Engineer: What is the target, and where is the site?

Analyst: It is a translation initiation inhibitor from Alphaproteobacteria, possibly a single domain of it. The site combines helical surface with neighbouring loops.

Engineer: The target sequence is: MAGFAKIDCPEVPAPPGASWSNGLVIGREIVLSGVTARSRDGVPVGGASMEGQTLACFDKIFAQVKAAGGHAGNIYRLVIYVTDIARKDEVNAARKAAFRETYPVSTLVEVSGLVFPDLLVEVDAFANLDVSLQQD

The starting nanobody, numbered sequentially along its chain, is: QVQLVESGGGLVQAGGSLRLSCVVSGSSFSVSTVGWYRQAPGKQRELVAAISLAGSTDYVDSVKGRFTISKDNAKKTVYLQMNSLKPEDTADYFCNLIDYYSPPEPVWGQGTQVTVSS

Predicted starting complex, target first:
């Protein structure tokens, strides 16, 4: 056995020729590449709205976690990279809209840029199949 | 508990329009993808349109260009605008949540009947 399983998520397909995996299951850990709001046509979902782009990242993360056999409650940590920290309240709104209490732990930091200039946010999500922040 | 109430159905001539509404009560609306489904007599219930948390939409091929799904988060309401209706669109229409927090069995409302006469 290879000790891992690739996450097959049709909603978040790997680009042709990619030198990375979108997601792997290693033991009980769901290991995801960072996600952005970039769509297939190159325009980010949510446009110029950092809140909208953050929600689009969460849609992708939730779909991948579900494809891995998990659910949103398995997500215990978020690391959120933004291009403009002054807009942090848009990220706060997106987290409140997308998650239920208990919320994942979260880091929010500014970076000098993301891979394309119209991307405002990238999200690393950490999940474990044996962890659920939502029990009832 | 999540409750869904559909409205807006009725009898309409082919080529006409209707707007369906789905009012969602409970705590799940803001963390869910919402879909419209339909069930014609003697057929299985099929997904017609879905709208994600971020507002991304998806449609079954037979309604693309004719139907538009939208939502109003403040009213916890999802809409289905149905234009250029055809007799084959005749069905009971239902909304449902796709809850990423491991929902139990689906909760369906009573639905709303759409009848398209030729």
């Amino acid at each position: 056995m290879a000790g891992f399983a690739k996450i097959d998520c049709p909603e978040v397909p790997a680009p042709p020729g990619a030198s990375w995996s979108n997601g792997l299951v290693i033991g009980r850990e769901i290991v995801l590449s960072g996600v952005t709001a970039r769509s297939r046509d190159g325009v980010p979902v949510g446009g110029a709205s950092m809140e909208g782009q953050t929600l689009a990242c969460f849609d992708k993360i939730f779909a991948q976690v579900k494809a891995a056999g998990g659910h949103a409650g398995n997500i215990y940590r978020l690391v959120i990279y933004v291009t403009d920290i002054a807009r942090k309240d848009e990220v706060n709104a997106a987290r409140k809209a997308a998650f239920r209490e208990t919320y994942p732990v979260s880091t929010l930091v500014e970076v000098s840029g993301l891979v394309f200039p119209d991307l405002l946010v990238e999200v690393d999500a950490f999940a474990n199949l044996d962890v659920s922040l939502q029990q009832d | 508990q999540v409750q869904l109430v559909e409205s807006g159905g009725g009898l309409v001539q082919a080529g006409g329009s209707l707007r369906l509404s789905c009012v969602v009560s409970g705590s799940s609306f803001s963390v869910s993808t919402v879909g419209w489904y339909r069930q014609a007599p003697g057929k299985q219930r099929e997904l017609v349109a879905a709208i994600s948390l971020a507002g991304s939409t998806d449609y079954v091929d037979s309604v693309k260009g004719r139907f538009t799904i939208s939502k109003d988060n403040a009213k916890k309401t999802v809409y289905l605008q149905m234009n250029s209706l055809k007799p084959e669109d005749t069905a009971d229409y239902f909304c449902n949540l796709i809850d990423y927090y491991s929902p139990p069995e689906p909760v369906w409302g009573q639905g709303t009947q759409v009848t398209v006469s030729s």

How do they meet?

Analyst: The binder's CDR2 lies against the target's Leu55, Asp59 and Phe62, while CDR3 reaches target Lys66, Ala72 and Arg100. Every structure and outcome here is a computed prediction, with no measurement behind it.

Engineer: What do the binder edits S52T and L53R do?

Analyst: The variant underperforms the starting design in silico, with no reliable placement on the target. Binder Ser52 originally hydrogen-bonds to target Asp59, and binder Leu53 rests against target Leu55, Phe62 and Ala98. Arginine may suit that greasy patch poorly, though either edit could be responsible.

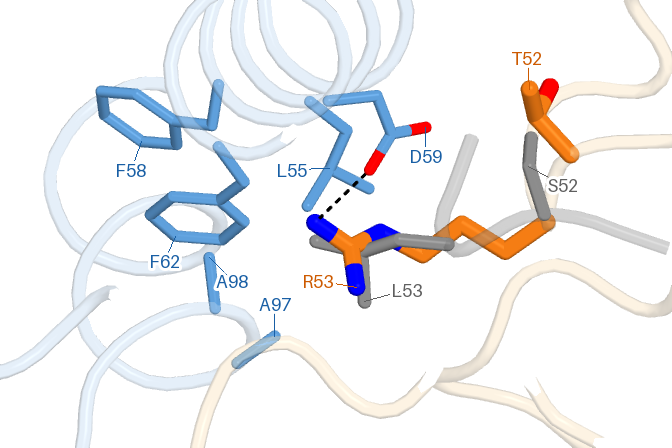
L53R and S52T near target Leu55, Asp59 and Phe62, with old side chains gray, new ones orange and target residues blue. The close-ups each come from a single predicted structure, whose polar contacts are dashed; only those that persist from model to model count as bonds in the text.

Engineer: And S56N?

Analyst: It scores level with the starting design. Serine and asparagine both only graze target Val45, so there is probably little to gain or lose.

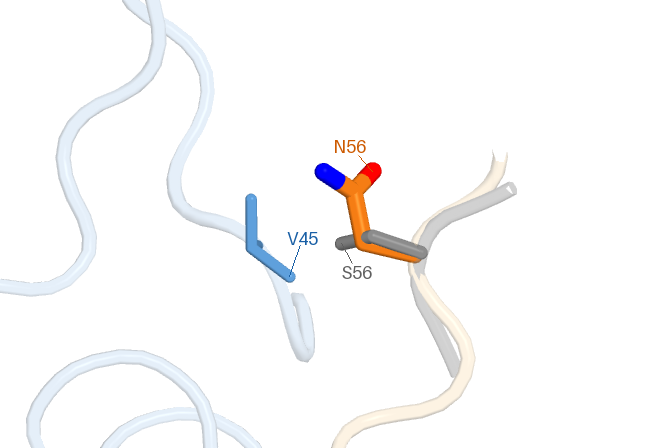
S56N beside target Val45.

Engineer: How about Y101F?

Analyst: The score is about unchanged. Phenylalanine gives up tyrosine's hydrogen bond to the target's Arg100 backbone, but still lies against target Ala72, Gly73, Phe99, Arg100 and Gln134, adding Phe62 and Ala98. The hydroxyl appears dispensable.

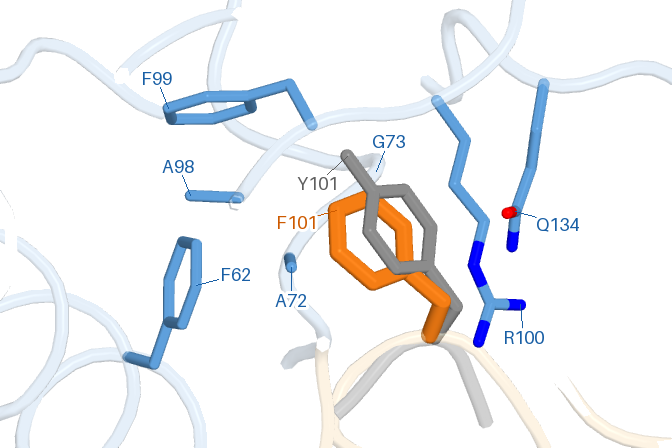
Y101F among target Ala72, Gly73, Phe99 and Arg100.

Engineer: What about D99N with Y100L?

Analyst: That variant scores below the starting design, and its pose is uncertain. Asparagine cannot keep binder Asp99's salt bridge to target Arg100, and leucine removes the ring lying against target Phe62 and Lys66. Either loss could matter.

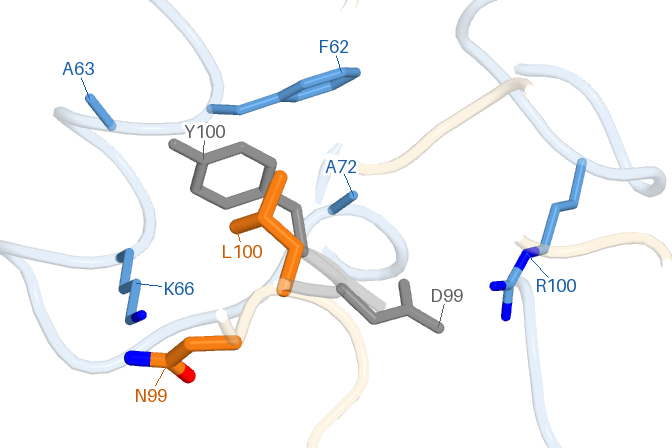
Y100L and D99N overlaid on the earlier pose, near target Phe62, Lys66 and Arg100.

Engineer: What does S52K do?

Analyst: It outperforms the starting design in silico and becomes the current lead. Serine's hydrogen bond to target Asp59 gives way to packing there and a salt bridge with target Glu11. Lysine's reach and positive charge likely suit this acidic corner.

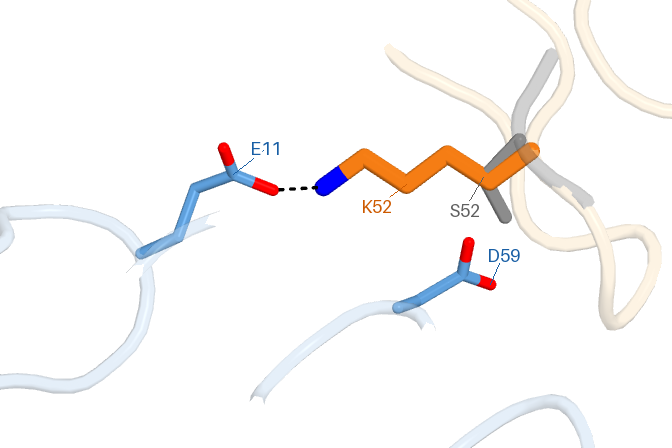
S52K with target Glu11 and Asp59.

Engineer: And F29I, L53P, S56R and D99N together?

Analyst: They score far below the current lead, with no dependable pose. Binder Phe29 and Ser56 had little or no target contact. Proline lacks the backbone NH with which binder Leu53 can bond to target Asp59, and asparagine forfeits the bridge to target Arg100. Both are plausible causes, neither isolated.

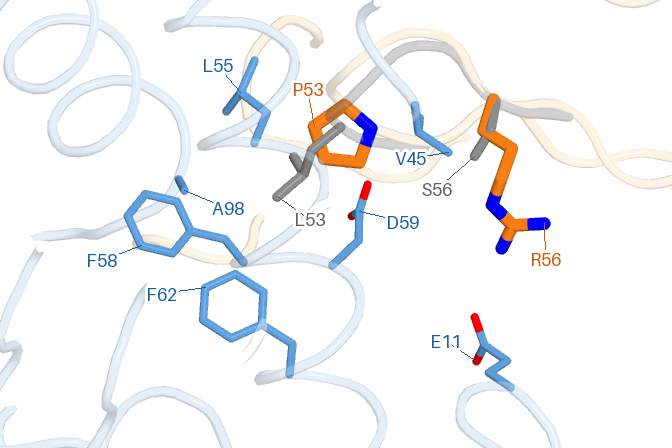
L53P and S56R superimposed on the earlier pose, near target Val45, Leu55, Asp59 and Phe62.

Engineer: How does Y101L fare?

Analyst: It underperforms the current lead in silico. Leucine touches only target Phe62, losing tyrosine's packing and its hydrogen bonds to the target's His71 and Arg100 backbones. Binder Asp99 also switches from target Arg100 to Lys66. Since phenylalanine is tolerated, an aromatic ring seems to be what holds this loop in place.

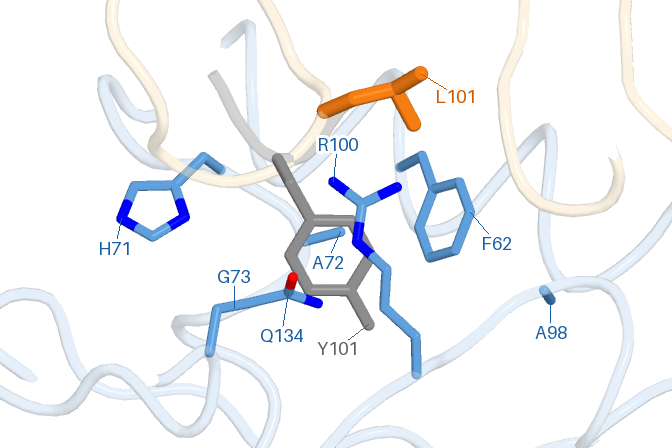
Y101L near target Phe62, His71, Ala72 and Arg100.

Engineer: What about I98E?

Analyst: It scores on a par with the current lead, so Ile98 stays. Isoleucine has no lasting target contact, whereas glutamate forms a salt bridge with target Lys66, and binder Ser30 gains a hydrogen bond to the target's Ala97 backbone. Surface salt bridges often barely repay the cost of shedding water, which may apply here.

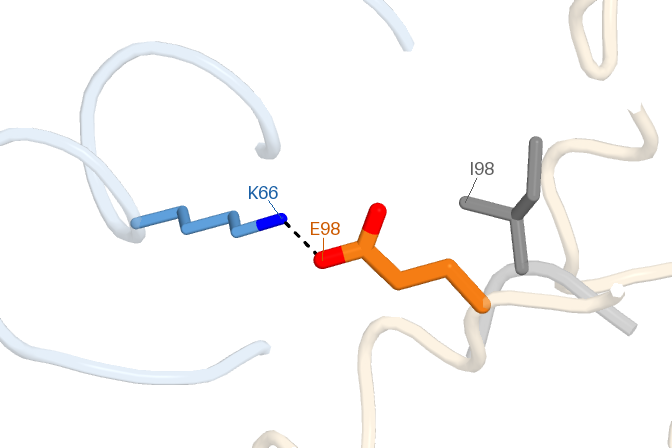
I98E with target Lys66.

Engineer: And L53F, D99A, Y100F and S102Y?

Analyst: This variant scores far below the current lead and cannot be placed with confidence. It enlarges binder Leu53, removes the charge facing target Arg100, strips binder Tyr100's hydroxyl and replaces the serine bonded to target Gln134. Their effects cannot be separated.

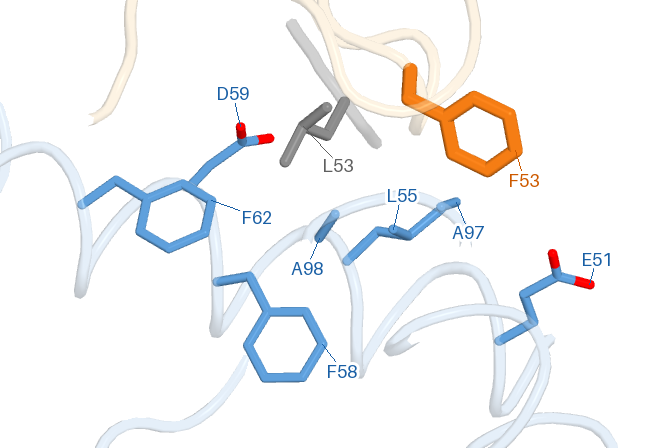
L53F overlaid on the earlier pose, near target Leu55, Phe62 and Ala98.

Engineer: What happens with F29E and L53I?

Analyst: The pair underperforms the current lead in silico, leaving the pose unresolved. Isoleucine branches closer to the backbone than leucine and may fit less well against target Leu55 and Phe62. Binder Phe29 has no persistent target contact, but a charge there could disturb CDR1.

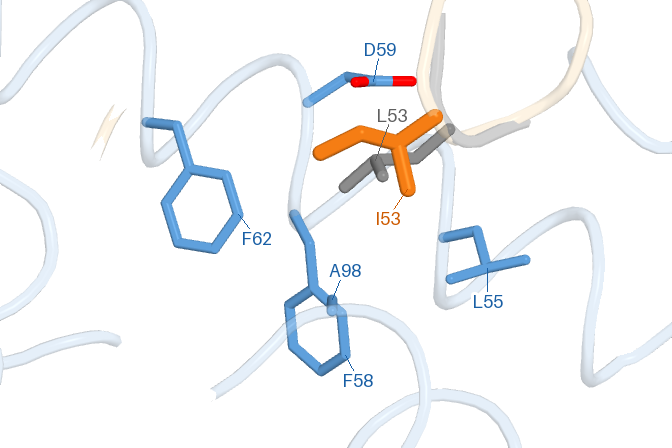
L53I near target Leu55, Asp59 and Phe62.

Engineer: How about A54H with S102T?

Analyst: They score far below the current lead, with no trustworthy pose. Binder Ala54 nestles against target Leu55 and Ala56, its backbone bonded to Asp59, so histidine may be too bulky. Threonine might also upset the hydrogen bond to target Gln134.

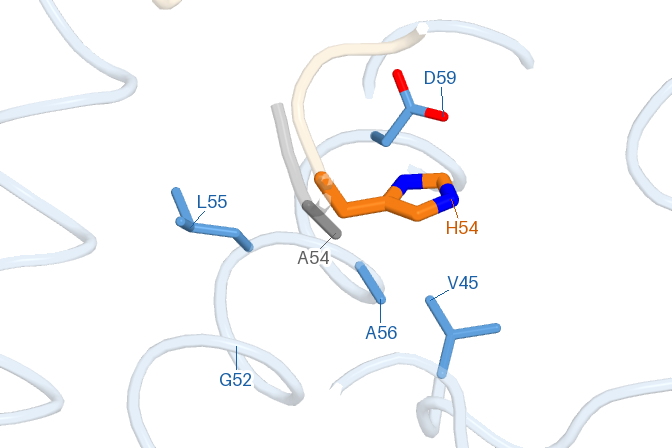
A54H near target Leu55, Ala56 and Asp59.

Engineer: What do V31A, V34K, I98E and Y101F do together?

Analyst: They outperform the current lead by a wide margin in silico, and all are carried forward. Binder Ala31 meets target Ala98, where valine had no stable contact in the lead, while position 34 still has none. Binder Glu98 bridges to target Lys66, and Phe101 keeps the ring's packing without the hydrogen bonds. Binder Ser30 now touches target Ala97, and binder Tyr100 hydrogen-bonds to target Asp59. I98E and Y101F were each neutral alone, so the gain may come from the other edits or the combination.

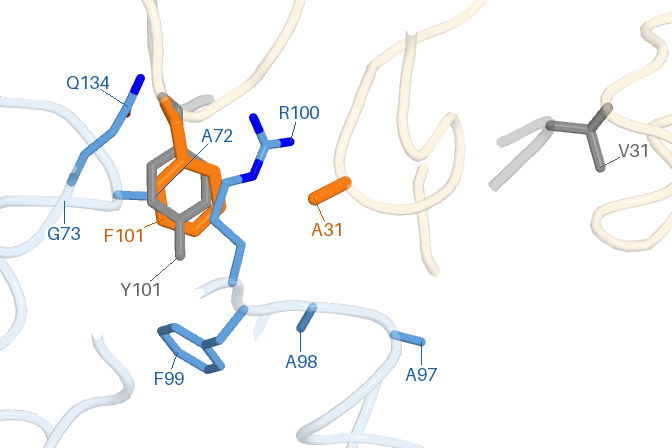
Y101F and V31A near target Ala72, Ala98, Phe99 and Arg100.

Engineer: And S28D, A54V, Y100G and S102M?

Analyst: The variant scores far below the current lead, without a convincing pose. Glycine removes the tyrosine side chain engaging target Asp59 and Phe62, and valine may crowd target Leu55 and Ala56. Binder Ser28, bonded to target Arg100, and Ser102, which only brushes target Gln134, change too, so the cause stays open.

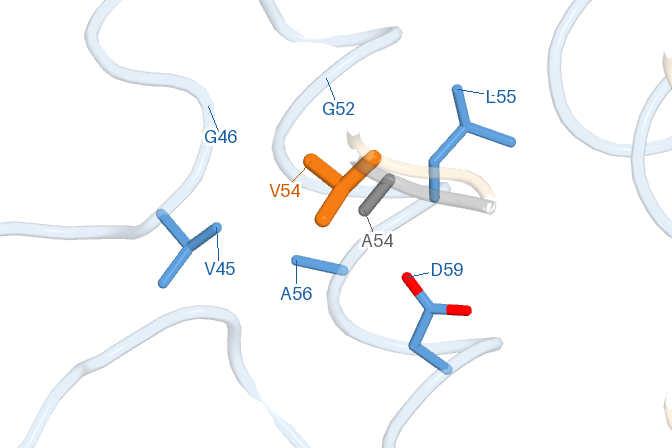
A54V near target Leu55, Ala56 and Asp59.

Engineer: What about S28D with K52Y?

Analyst: It underperforms the current lead in silico. Binder Asp28 turns serine's hydrogen bond with target Arg100 into a salt bridge, but binder Tyr52 loses the bridge to target Glu11 and hardly reaches Asp59. Given the gain from S52K alone, losing lysine is the likelier cause.

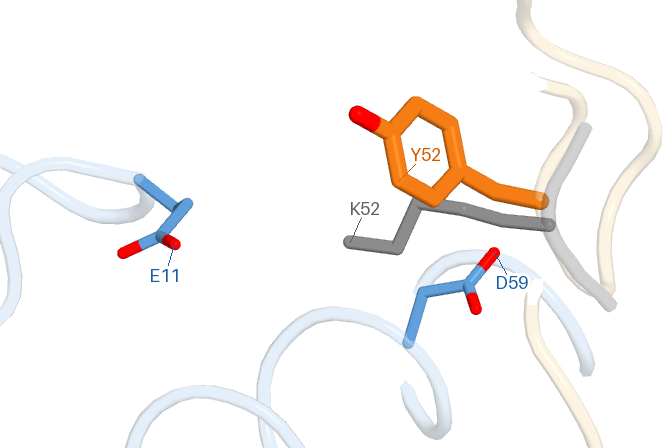
K52Y with target Glu11 and Asp59.

Engineer: How do S30L and E105D fare?

Analyst: They score above the current lead, and both are kept. Binder Leu30 rests on target Ala97 as serine did, perhaps offering a better nonpolar surface. Neither acid at binder position 105 makes steady target contact, and neither edit is tested alone.

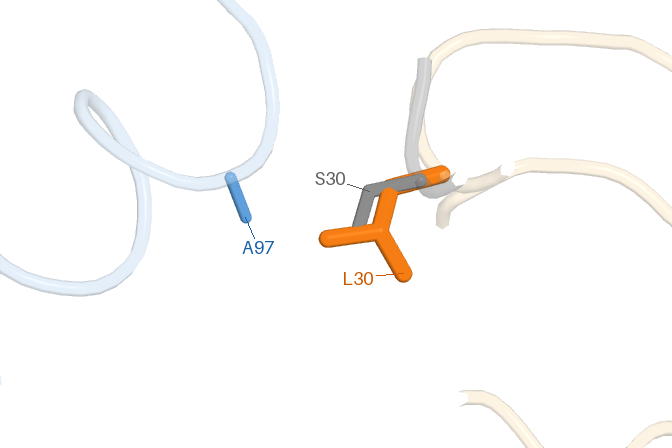
S30L beside target Ala97.

Engineer: And P104D?

Analyst: It outperforms the current lead in silico and is retained. Neither proline nor aspartate holds a target contact, but neighbouring binder Pro103 now lies against target Lys66. The benefit may be indirect, through loop shape or attraction to that lysine.

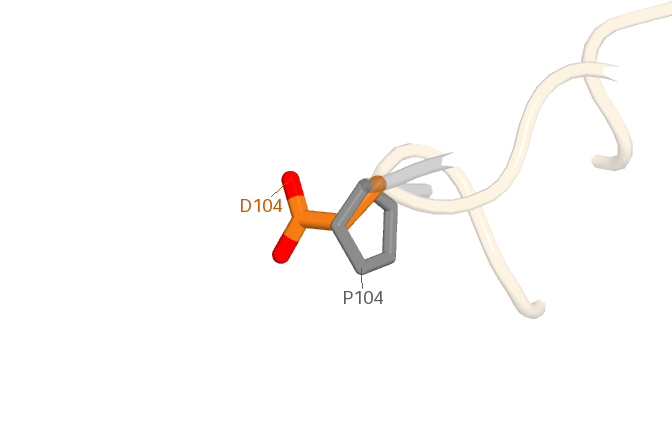
P104D, with no target residue near enough to draw.

Engineer: Which design is best overall?

Analyst: The one carrying S30L, V31A, V34K, S52K, I98E, Y101F, P104D and E105D. It scores far above the start, with a confidently predicted interface.

Its sequence is: QVQLVESGGGLVQAGGSLRLSCVVSGSSFLASTKGWYRQAPGKQRELVAAIKLAGSTDYVDSVKGRFTISKDNAKKTVYLQMNSLKPEDTADYFCNLEDYFSPDDPVWGQGTQVTVSS

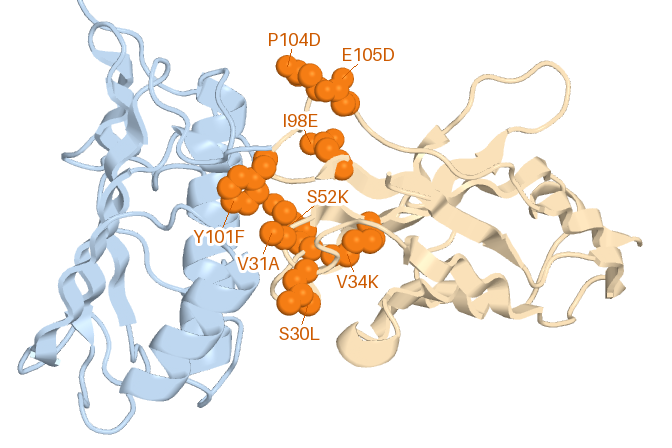
The final complex, with the target pale blue, the binder pale orange and side chains differing from the start as orange spheres.

Engineer: So what does this target want from a binder?

Analyst: In CDR2, the predictions favor Lys52 reaching target Glu11, Leu53 on the hydrophobic patch around target Leu55, and a small Ala54, with the backbone at 53 and 54 bonded to target Asp59. In CDR3, they favor Asp99 facing target Arg100, Tyr100 against target Asp59 and Phe62, and an aromatic ring at 101. Binder Glu98 pairs with target Lys66, though it adds nothing evident alone. In CDR1, Leu30 and Ala31 cover target Ala97 and Ala98.

The predictions disfavor leucine at binder position 101. They also argue against replacing binder Lys52, Leu53, Asp99 or Tyr100, or enlarging Ala54, although those warnings come from variants with several edits at once.